User: The target is the bacterial small ribosomal subunit protein uS4.

Target sequence: MSEYGAQLREKQKLKRAYGLLEKQFRRYYEEASHAHGVTGEILLQLLERRLDNVIYRLGFAVTRRQARNFIAHRHVLVNGERVDIPSYRLNVGDKVEIREKFRTSTFVADNIRLSQSLQGVPSWLSADYTNFGGDVTALPERHHIDLPVKEQVIVELYSK

Starting binder sequence: MKAEEIVELMKKGKLAKLKAKDKDGEEATILIQFTKNKIVKLNFAEADSDYSKGFVAKLENLKELLERAIEEAKNYSPEFVEVLKELLKLVQ

This is the structural model for those sequences.
């Protein structure tokens, strides 16, 4: 297998995980490459901080695609306001929640139960299922991201 | 949306949402939000909503945040640049 072929496959794994096309994925790489720190780690942090990913990680949706649909249909509030942008970037101290009129949906309650039976909420987030919300309590670290991807290989692909 | 309307939304703790066409004719979005902890968040979102770049600062540093946002807005639309410059004048 060629070095380029291996690098490309690693990139495609990460893109598929977050559901991104090349144009948007490259924008995240470019931003990470100009930031202070280790580019691969920053890239993963930027992807994890997407609103659709956080809704998924909190368990309100069972897939990131479902989370994007919730957000696009204005089911989600960020800091008390409706946000319909799946890529909306969350910061430490932000609060997300399901809009009150959609909290009685058995669909959301079923997702929470299923998510809790499959995996817990990562420690950089804090869920509040009583109020159908959650808080960003820290920035995500590599160990919070259980994805079998060698992000450094992707960085090498773009840096050539 | 005019800068005065943005100020009124921010005073009410509401989200301001601005749309303009970028150089490719695609609709880009700015979201500006005042949070209860005196934090201002500003996000640029591309048309498909699959990439956003965010700026965050304490409210006391709003001027500096807007200056950085104006530089970023040049990558999107002259309309965004103009509205953010007017907003900067109103908050000084």
């Amino acid at each position: 297998m060629s070095e380029y072929g291996a690098q490309l496959r690693e990139k495609q794994k990460l893109k598929r995980a977050y559901g991104l096309l090349e144009k948007q994925f490259r924008r995240y790489y470019e931003e990470a490459s100009h930031a202070h720190g280790v580019t691969g780690e920053i890239l993963l942090q930027l992807l994890e901080r997407r609103l659709d990913n956080v809704i998924y990680r909190l368990g309100f949706a069972v897939t990131r695609r479902q989370a994007r649909n919730f957000i696009a249909h204005r089911h989600v509030l960020v800091n008390g306001e409706r946000v319909d942008i799946p890529s909306y970037r969350l910061n430490v101290g932000d609060k997300v929640e399901i809009r009150e009129k959609f909290r009685t949906s058995t669909f959301v309650a079923d997702n929470i139960r299923l998510s809790q039976s499959l995996q817990g909420v990562p420690s950089w987030l804090s869920a509040d299922y009583t109020n159908f919300g959650g808080d960003v309590t820290a920035l995500p670290e590599r160990h919070h991201i259980d994805l079998p991807v060698k992000e450094q290989v992707i960085v090498e692909l773009y840096s050539k | 949306m005019k800068a005065e309307e943005i100020v009124e939304l921010m005073k009410k703790g509401k989200l301001a949402k601005l749309k303009a066409k970028d150089k490719d004719g695609e609709e880009a979005t700015i979201l500006i939000q005042f949070t209860k902890n005196k934090i201002v968040k500003l996000n640029f979102a591309e048309a498909d909503s699959d990439y956003s770049k965010g700026f965050v600062a304490k409210l006391e540093n709003l001027k500096e945040l807007l200056e950085r946002a104006i530089e970023e807005a040049k990558n999107y639309s002259p309309e965004f640049v103009e509205v953010l410059k007017e907003l900067l004048k109103l908050v000084q």

Model: Every structure and every effect on binding here is a computational prediction, not a measurement.

User: Do the binder substitutions Leu15His and Lys53Gln improve binding, or are they a liability?

Model: They are predicted to be a serious liability. In the starting design, loop residue Leu15 rests against target Glu81 and hydrogen-bonds to it through its backbone, while Lys53, on the fourth strand, lies against target Glu31. The candidate has no reliable pose, so neither substitution can be singled out.

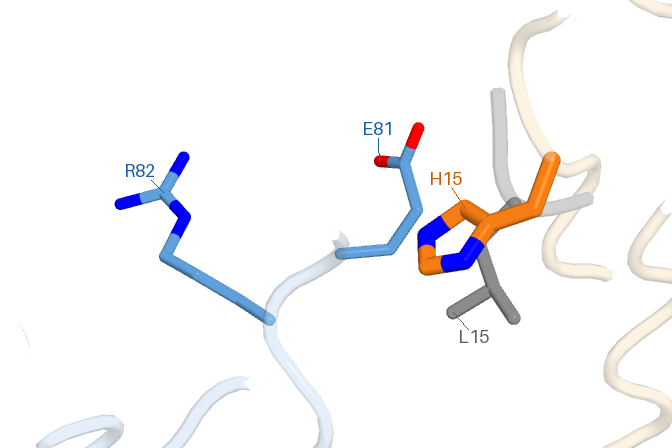
Binder Leu15His is shown near target Glu81 and Arg82, with the old side chain gray, the new one orange and target residues blue. Throughout, dashed lines are the polar contacts of just the one model drawn; the text counts only contacts that most of the models share.

User: Does the candidate with Asn43Tyr, Asp50Trp and Tyr51Thr weaken or strengthen the association?

Model: It weakens the modelled association greatly, leaving no dependable pose. Binder Asn43 normally hydrogen-bonds to the backbone of target Arg89. Binder Asp50 forms salt bridges with target Arg50 and Arg68, and binder Tyr51 nestles against target Gln24, Arg27 and Tyr28 while hydrogen-bonding to Glu31. Giving up that charge pairing and aromatic surface together is plausibly too costly.

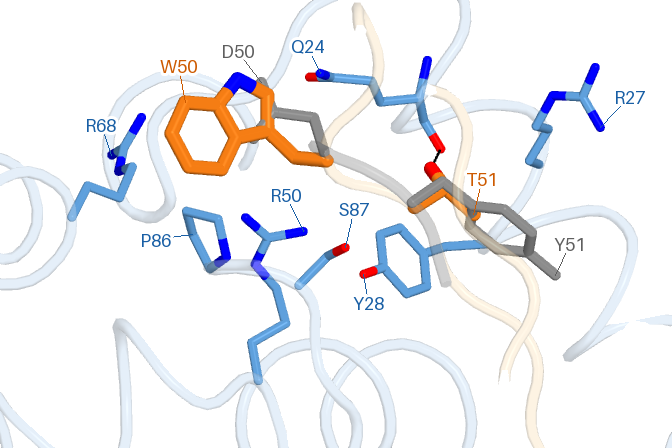
Binder Asp50Trp and Tyr51Thr are shown with target Gln24, Arg27, Tyr28, Arg50 and Arg68.

User: Do Ala45Met, Glu46Asp and Asp50Ser compromise binding relative to the parent?

Model: Yes, severely, according to the prediction, and the pose becomes uncertain. In the parent, Ala45 only grazes target Ile85, and Glu46 pairs with target Arg27. Serine at binder position 50 cannot offer the target's arginines a negative charge, which makes it a suspect, though it is not tested alone.

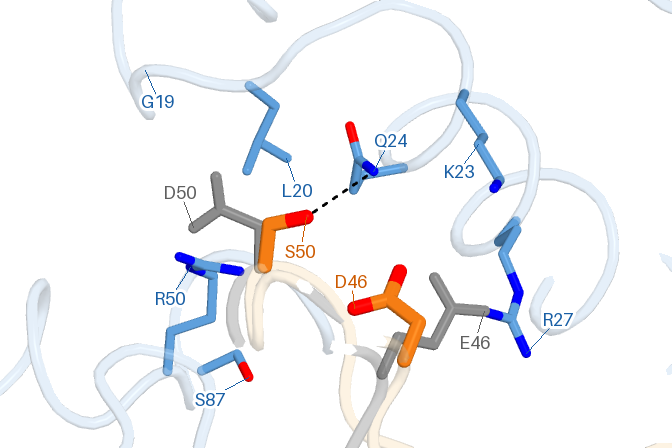
Binder Asp50Ser and Glu46Asp are shown with target Leu20, Gln24, Arg27 and Arg50.

User: In what direction, if any, would Glu46Asp alone move binding?

Model: Upward, in the prediction, so this candidate becomes the parent. The loop residue keeps its salt bridge to target Arg27. A shorter, less flexible acid may hold that pairing more economically, but the contacts themselves show no difference. The previous candidate's trouble therefore probably involves Ala45Met or Asp50Ser.

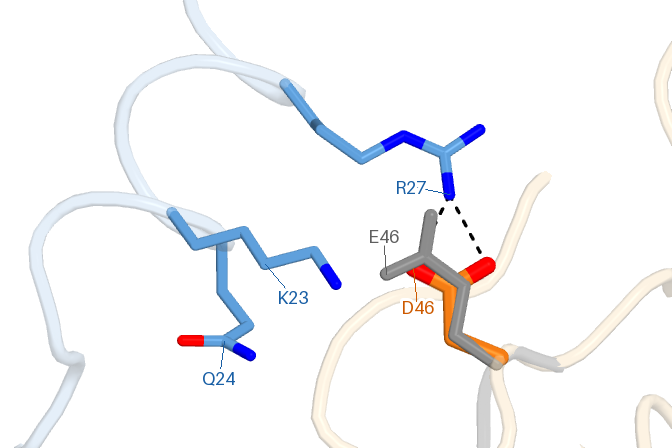
Binder Glu46Asp is shown with target Lys23, Gln24 and Arg27.

User: Do Gln33Phe and Ala45Tyr, on the second and third strands, favour binding or disfavour it?

Model: They strongly disfavour predicted binding. Phe33 touches target Asn79, Glu81, Val83 and Tyr88, but lacks the glutamine's hydrogen bond to the Asn79 backbone. Tyr45 meets target Ile85, as the alanine does. Elsewhere, binder Asp48 and Ser49 gain polar contacts, while binder Lys41 loses its packing with target Tyr88 and its hydrogen bonds to Arg89 and Asn91. The added bulk may shift how the binder's sheet sits.

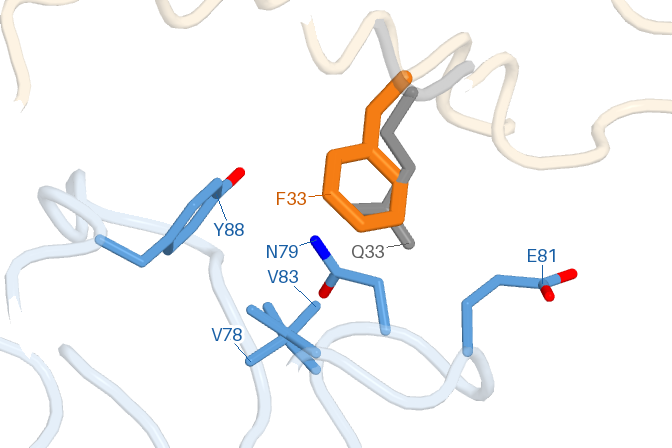
Binder Gln33Phe is shown with target Val78, Asn79, Glu81, Val83 and Tyr88.

User: Do Leu15Met and Lys53Arg improve binding, or are they a liability?

Model: They are an expected liability. Met15 keeps the contacts with target Glu81 and also reaches Val83, and Arg53 adds a salt bridge to target Glu31. Both look like gains, so the contacts do not explain the decline.

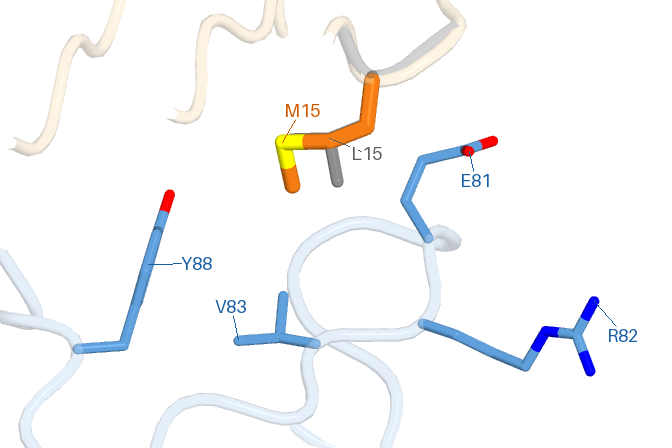
Binder Leu15Met is shown with target Glu81, Arg82, Val83 and Tyr88.

User: Does the Lys53His variant weaken or strengthen the association?

Model: It weakens it sharply in the prediction. Lysine lies along target Glu31, whereas histidine only brushes Glu31 and Arg89, and binder Asn43 loses its hydrogen bond to the Arg89 backbone. A short, mostly neutral ring seems a poor replacement for a long, flexible chain beside this glutamate.

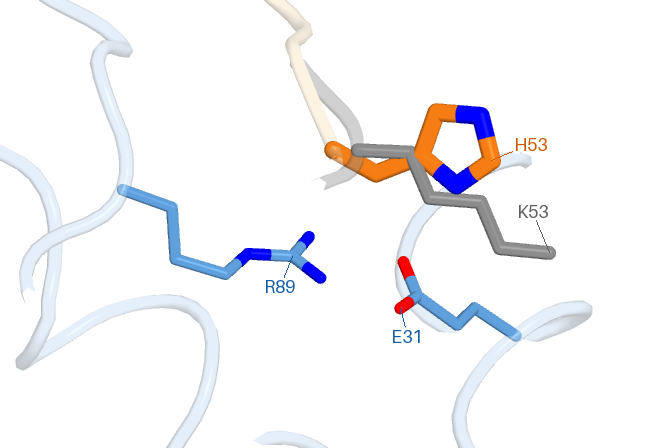
Binder Lys53His is shown with target Glu31 and Arg89.

User: Do Lys17Arg and Ser49Tyr compromise binding relative to the parent?

Model: No, they are a predicted improvement, and both carry forward. Arg17, on the first strand, preserves the salt bridge to target Asp84. Tyr49 keeps the loop's backbone hydrogen bonds with target Ser87 and extends its packing from Ile85 to Asp84 and Pro86. The ring covering more of that target loop is an attractive explanation, but the arginine may contribute too.

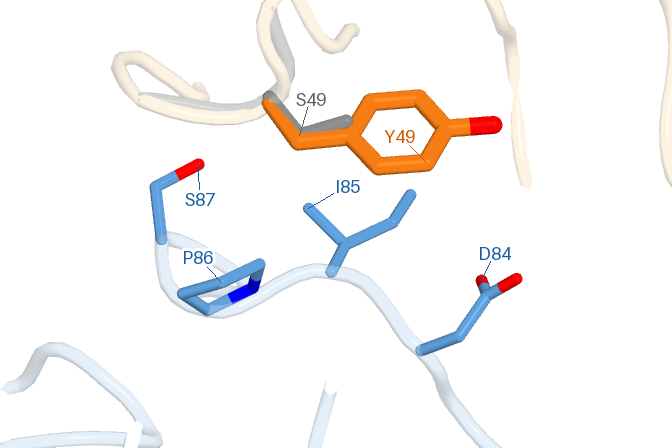
Binder Ser49Tyr is shown with target Asp84, Ile85, Pro86 and Ser87.

User: In what direction, if any, would Lys41Ile, Asp50Tyr and Tyr51Arg move binding?

Model: Steeply downward, by the prediction, with no trustworthy pose. Binder Lys41 normally forms a salt bridge with target Asp94 and hydrogen-bonds to Asn91 and the Arg89 backbone, which an isoleucine side chain cannot do. The loop also loses its acid and gains a positive charge near target Arg27 and Arg50. Any of these could be responsible.

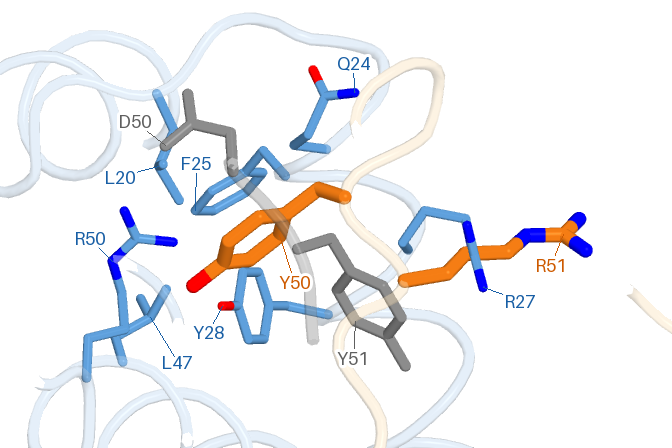
Binder Asp50Tyr and Tyr51Arg are overlaid on the parent's pose, near target Gln24, Arg27, Tyr28 and Arg50.

User: Do Leu15Met and Asn43Gln favour binding or disfavour it?

Model: Neither, it seems from the prediction, so the parent stays. Met15 touches target Glu81 just as leucine does. Gln43, on the third strand, retains the contact with target Tyr88 and the hydrogen bond to the Arg89 backbone, and now leans against Arg89 too. Binder Lys41 trades packing for a hydrogen bond at Tyr88. The longer amide appears able to do the same job.

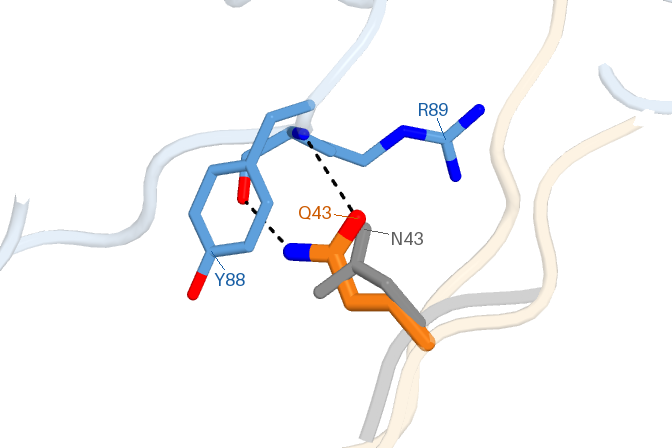
Binder Asn43Gln is shown with target Tyr88 and Arg89.

User: Does Leu15Met by itself improve binding, or is it a liability?

Model: Neither; it is predicted to be about neutral and is not adopted. Methionine adds contact with target Val83 to that with Glu81, without evident benefit. This casts suspicion on Lys53Arg in their earlier pairing, although the parent has since changed.

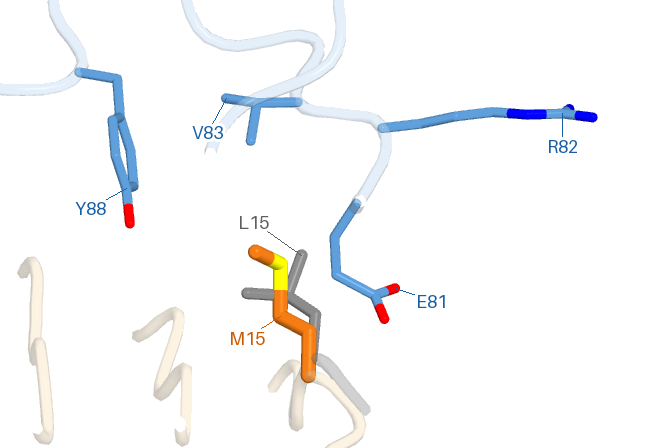
Binder Leu15Met is shown with target Glu81, Arg82, Val83 and Tyr88.

User: Does the Ser52Leu variant weaken or strengthen the association?

Model: It weakens the computed association greatly, and no convincing pose remains. Ser52, on the fourth strand, hydrogen-bonds through its backbone to target Ser87 and Arg89, and through its hydroxyl to Ser87. Leucine removes the hydroxyl and probably crowds a spot where the chains must approach closely.

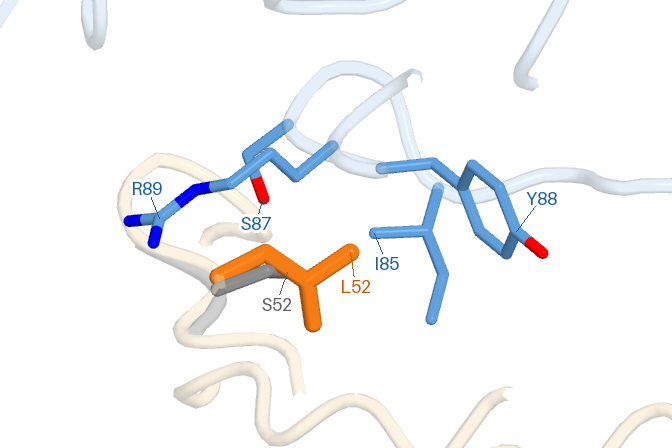
Binder Ser52Leu is shown with target Ile85, Ser87, Tyr88 and Arg89.

User: Does Lys53Ile compromise binding relative to the parent?

Model: Yes, the predicted loss is large. Isoleucine still touches target Glu31, but offers it no positive charge, and binder Gln33 loses a hydrogen bond to the backbone of target Val78. Charge may not be the whole story, since the candidate with arginine here also falls behind. Lysine's slender shape could matter as well.

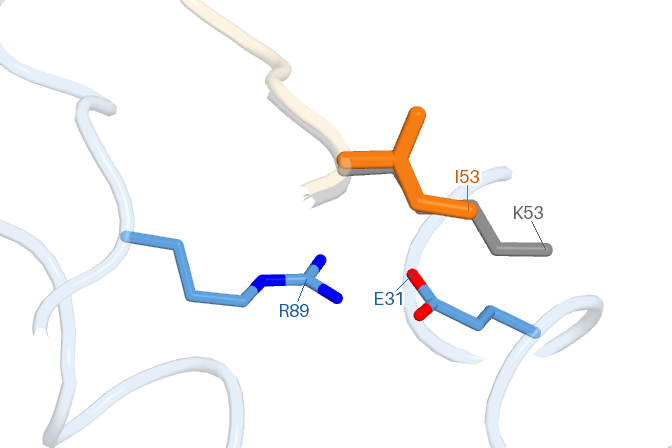
Binder Lys53Ile is shown with target Glu31 and Arg89.

User: In what direction, if any, would Leu15Trp, Asp48Glu and Lys53Arg move binding?

Model: Far downward, as modelled, and the pose is unresolved. The candidate puts a bulky ring beside target Glu81, lengthens the loop acid that hydrogen-bonds to target Gln24, and again replaces the lysine facing target Glu31. Their effects cannot be separated.

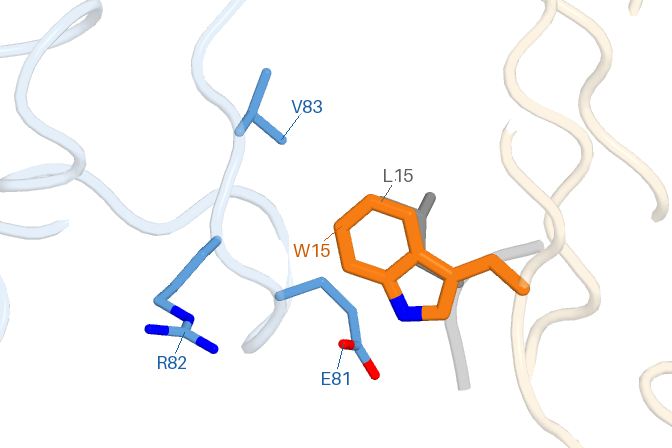
Binder Leu15Trp is shown with target Glu81, Arg82 and Val83.

User: Do Asn43Trp and Tyr49Leu favour binding or disfavour it?

Model: They are predicted to disfavour it heavily. Trp43 lies against target Tyr88 and Arg89 but lacks the hydrogen bond to the Arg89 backbone. Leu49 makes no lasting contact, giving up the packing along target Asp84 to Pro86 and the backbone bonds with Ser87. Binder Ser52 also loses its side-chain bond to Ser87. Although binder Lys41 gains a hydrogen bond to target Tyr88, the central loop appears to come loose.

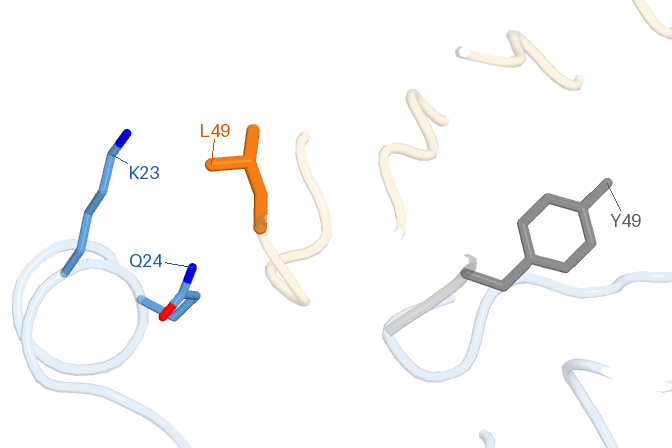
Binder Tyr49Leu is shown near target Lys23 and Gln24, with the parent overlaid on the candidate's pose.

User: Do Leu15Met, Val56Ala and Lys58Pro improve binding, or are they a liability?

Model: They improve predicted binding, and all are kept. Met15 stays against target Glu81 and regains the backbone hydrogen bond seen in the starting design. On the fourth strand, Ala56 only skims target Asn91, which valine contacts more fully, and position 58 has no steady contact before or after. Binder Gln33 loses its bond to target Val78. These contacts hardly explain the gain. Since Leu15Met alone is neutral, the other substitutions probably contribute, perhaps by reshaping the strand.

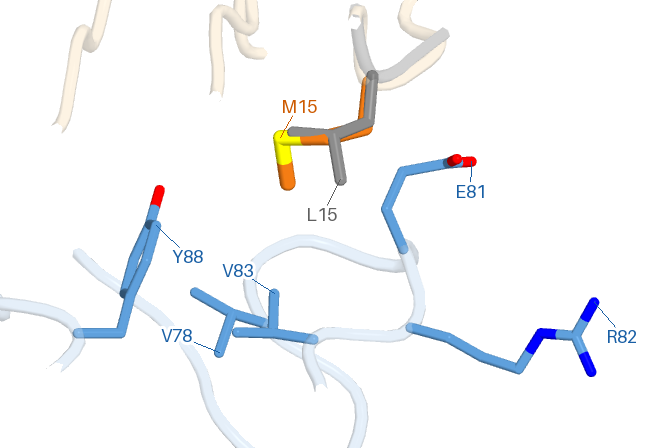
Binder Leu15Met is shown with target Val78, Glu81, Arg82, Val83 and Tyr88.

User: Which design is best overall?

Model: That last candidate, which carries Leu15Met, Lys17Arg, Glu46Asp, Ser49Tyr, Val56Ala and Lys58Pro. Its predicted binding is far better than the starting design's, and its interface is modelled with confidence.

Final binder sequence: MKAEEIVELMKKGKMARLKAKDKDGEEATILIQFTKNKIVKLNFADADYDYSKGFAAPLENLKELLERAIEEAKNYSPEFVEVLKELLKLVQ

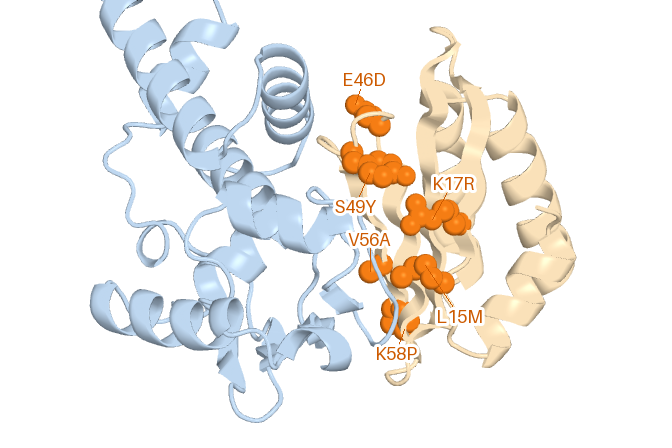
The final complex is shown with the target pale blue, the binder pale orange and the side chains that differ from the start as orange spheres.

User: What does this target want from a binder?

Model: The predictions favour a close fit along target Asp84 to Arg89. Binder Tyr49, Tyr51 and Ser52 hydrogen-bond to target Ser87 through their backbones, with a small hydroxyl side chain preferred at 52 and an aromatic ring well suited to 49. An amide at binder position 43, asparagine or glutamine, reaches the target Arg89 backbone.

Around that centre, they favour complementary charges: binder Asp46 for target Arg27, binder Asp50 for target Arg50 and Arg68, binder Arg17 for target Asp84, and binder Lys41 for target Asp94. Binder Tyr51 and Lys53 both face target Glu31, and no candidate replacing either keeps up with its parent. Position 15 accepts leucine or methionine.

The predictions argue against leucine at 52 and histidine or isoleucine at 53. With less certainty, because those substitutions come in groups, they also argue against removing the acid at 50 or putting large rings at 15, 33, 43 or 45. Extra contacts alone do not reliably help, especially when existing hydrogen bonds are lost.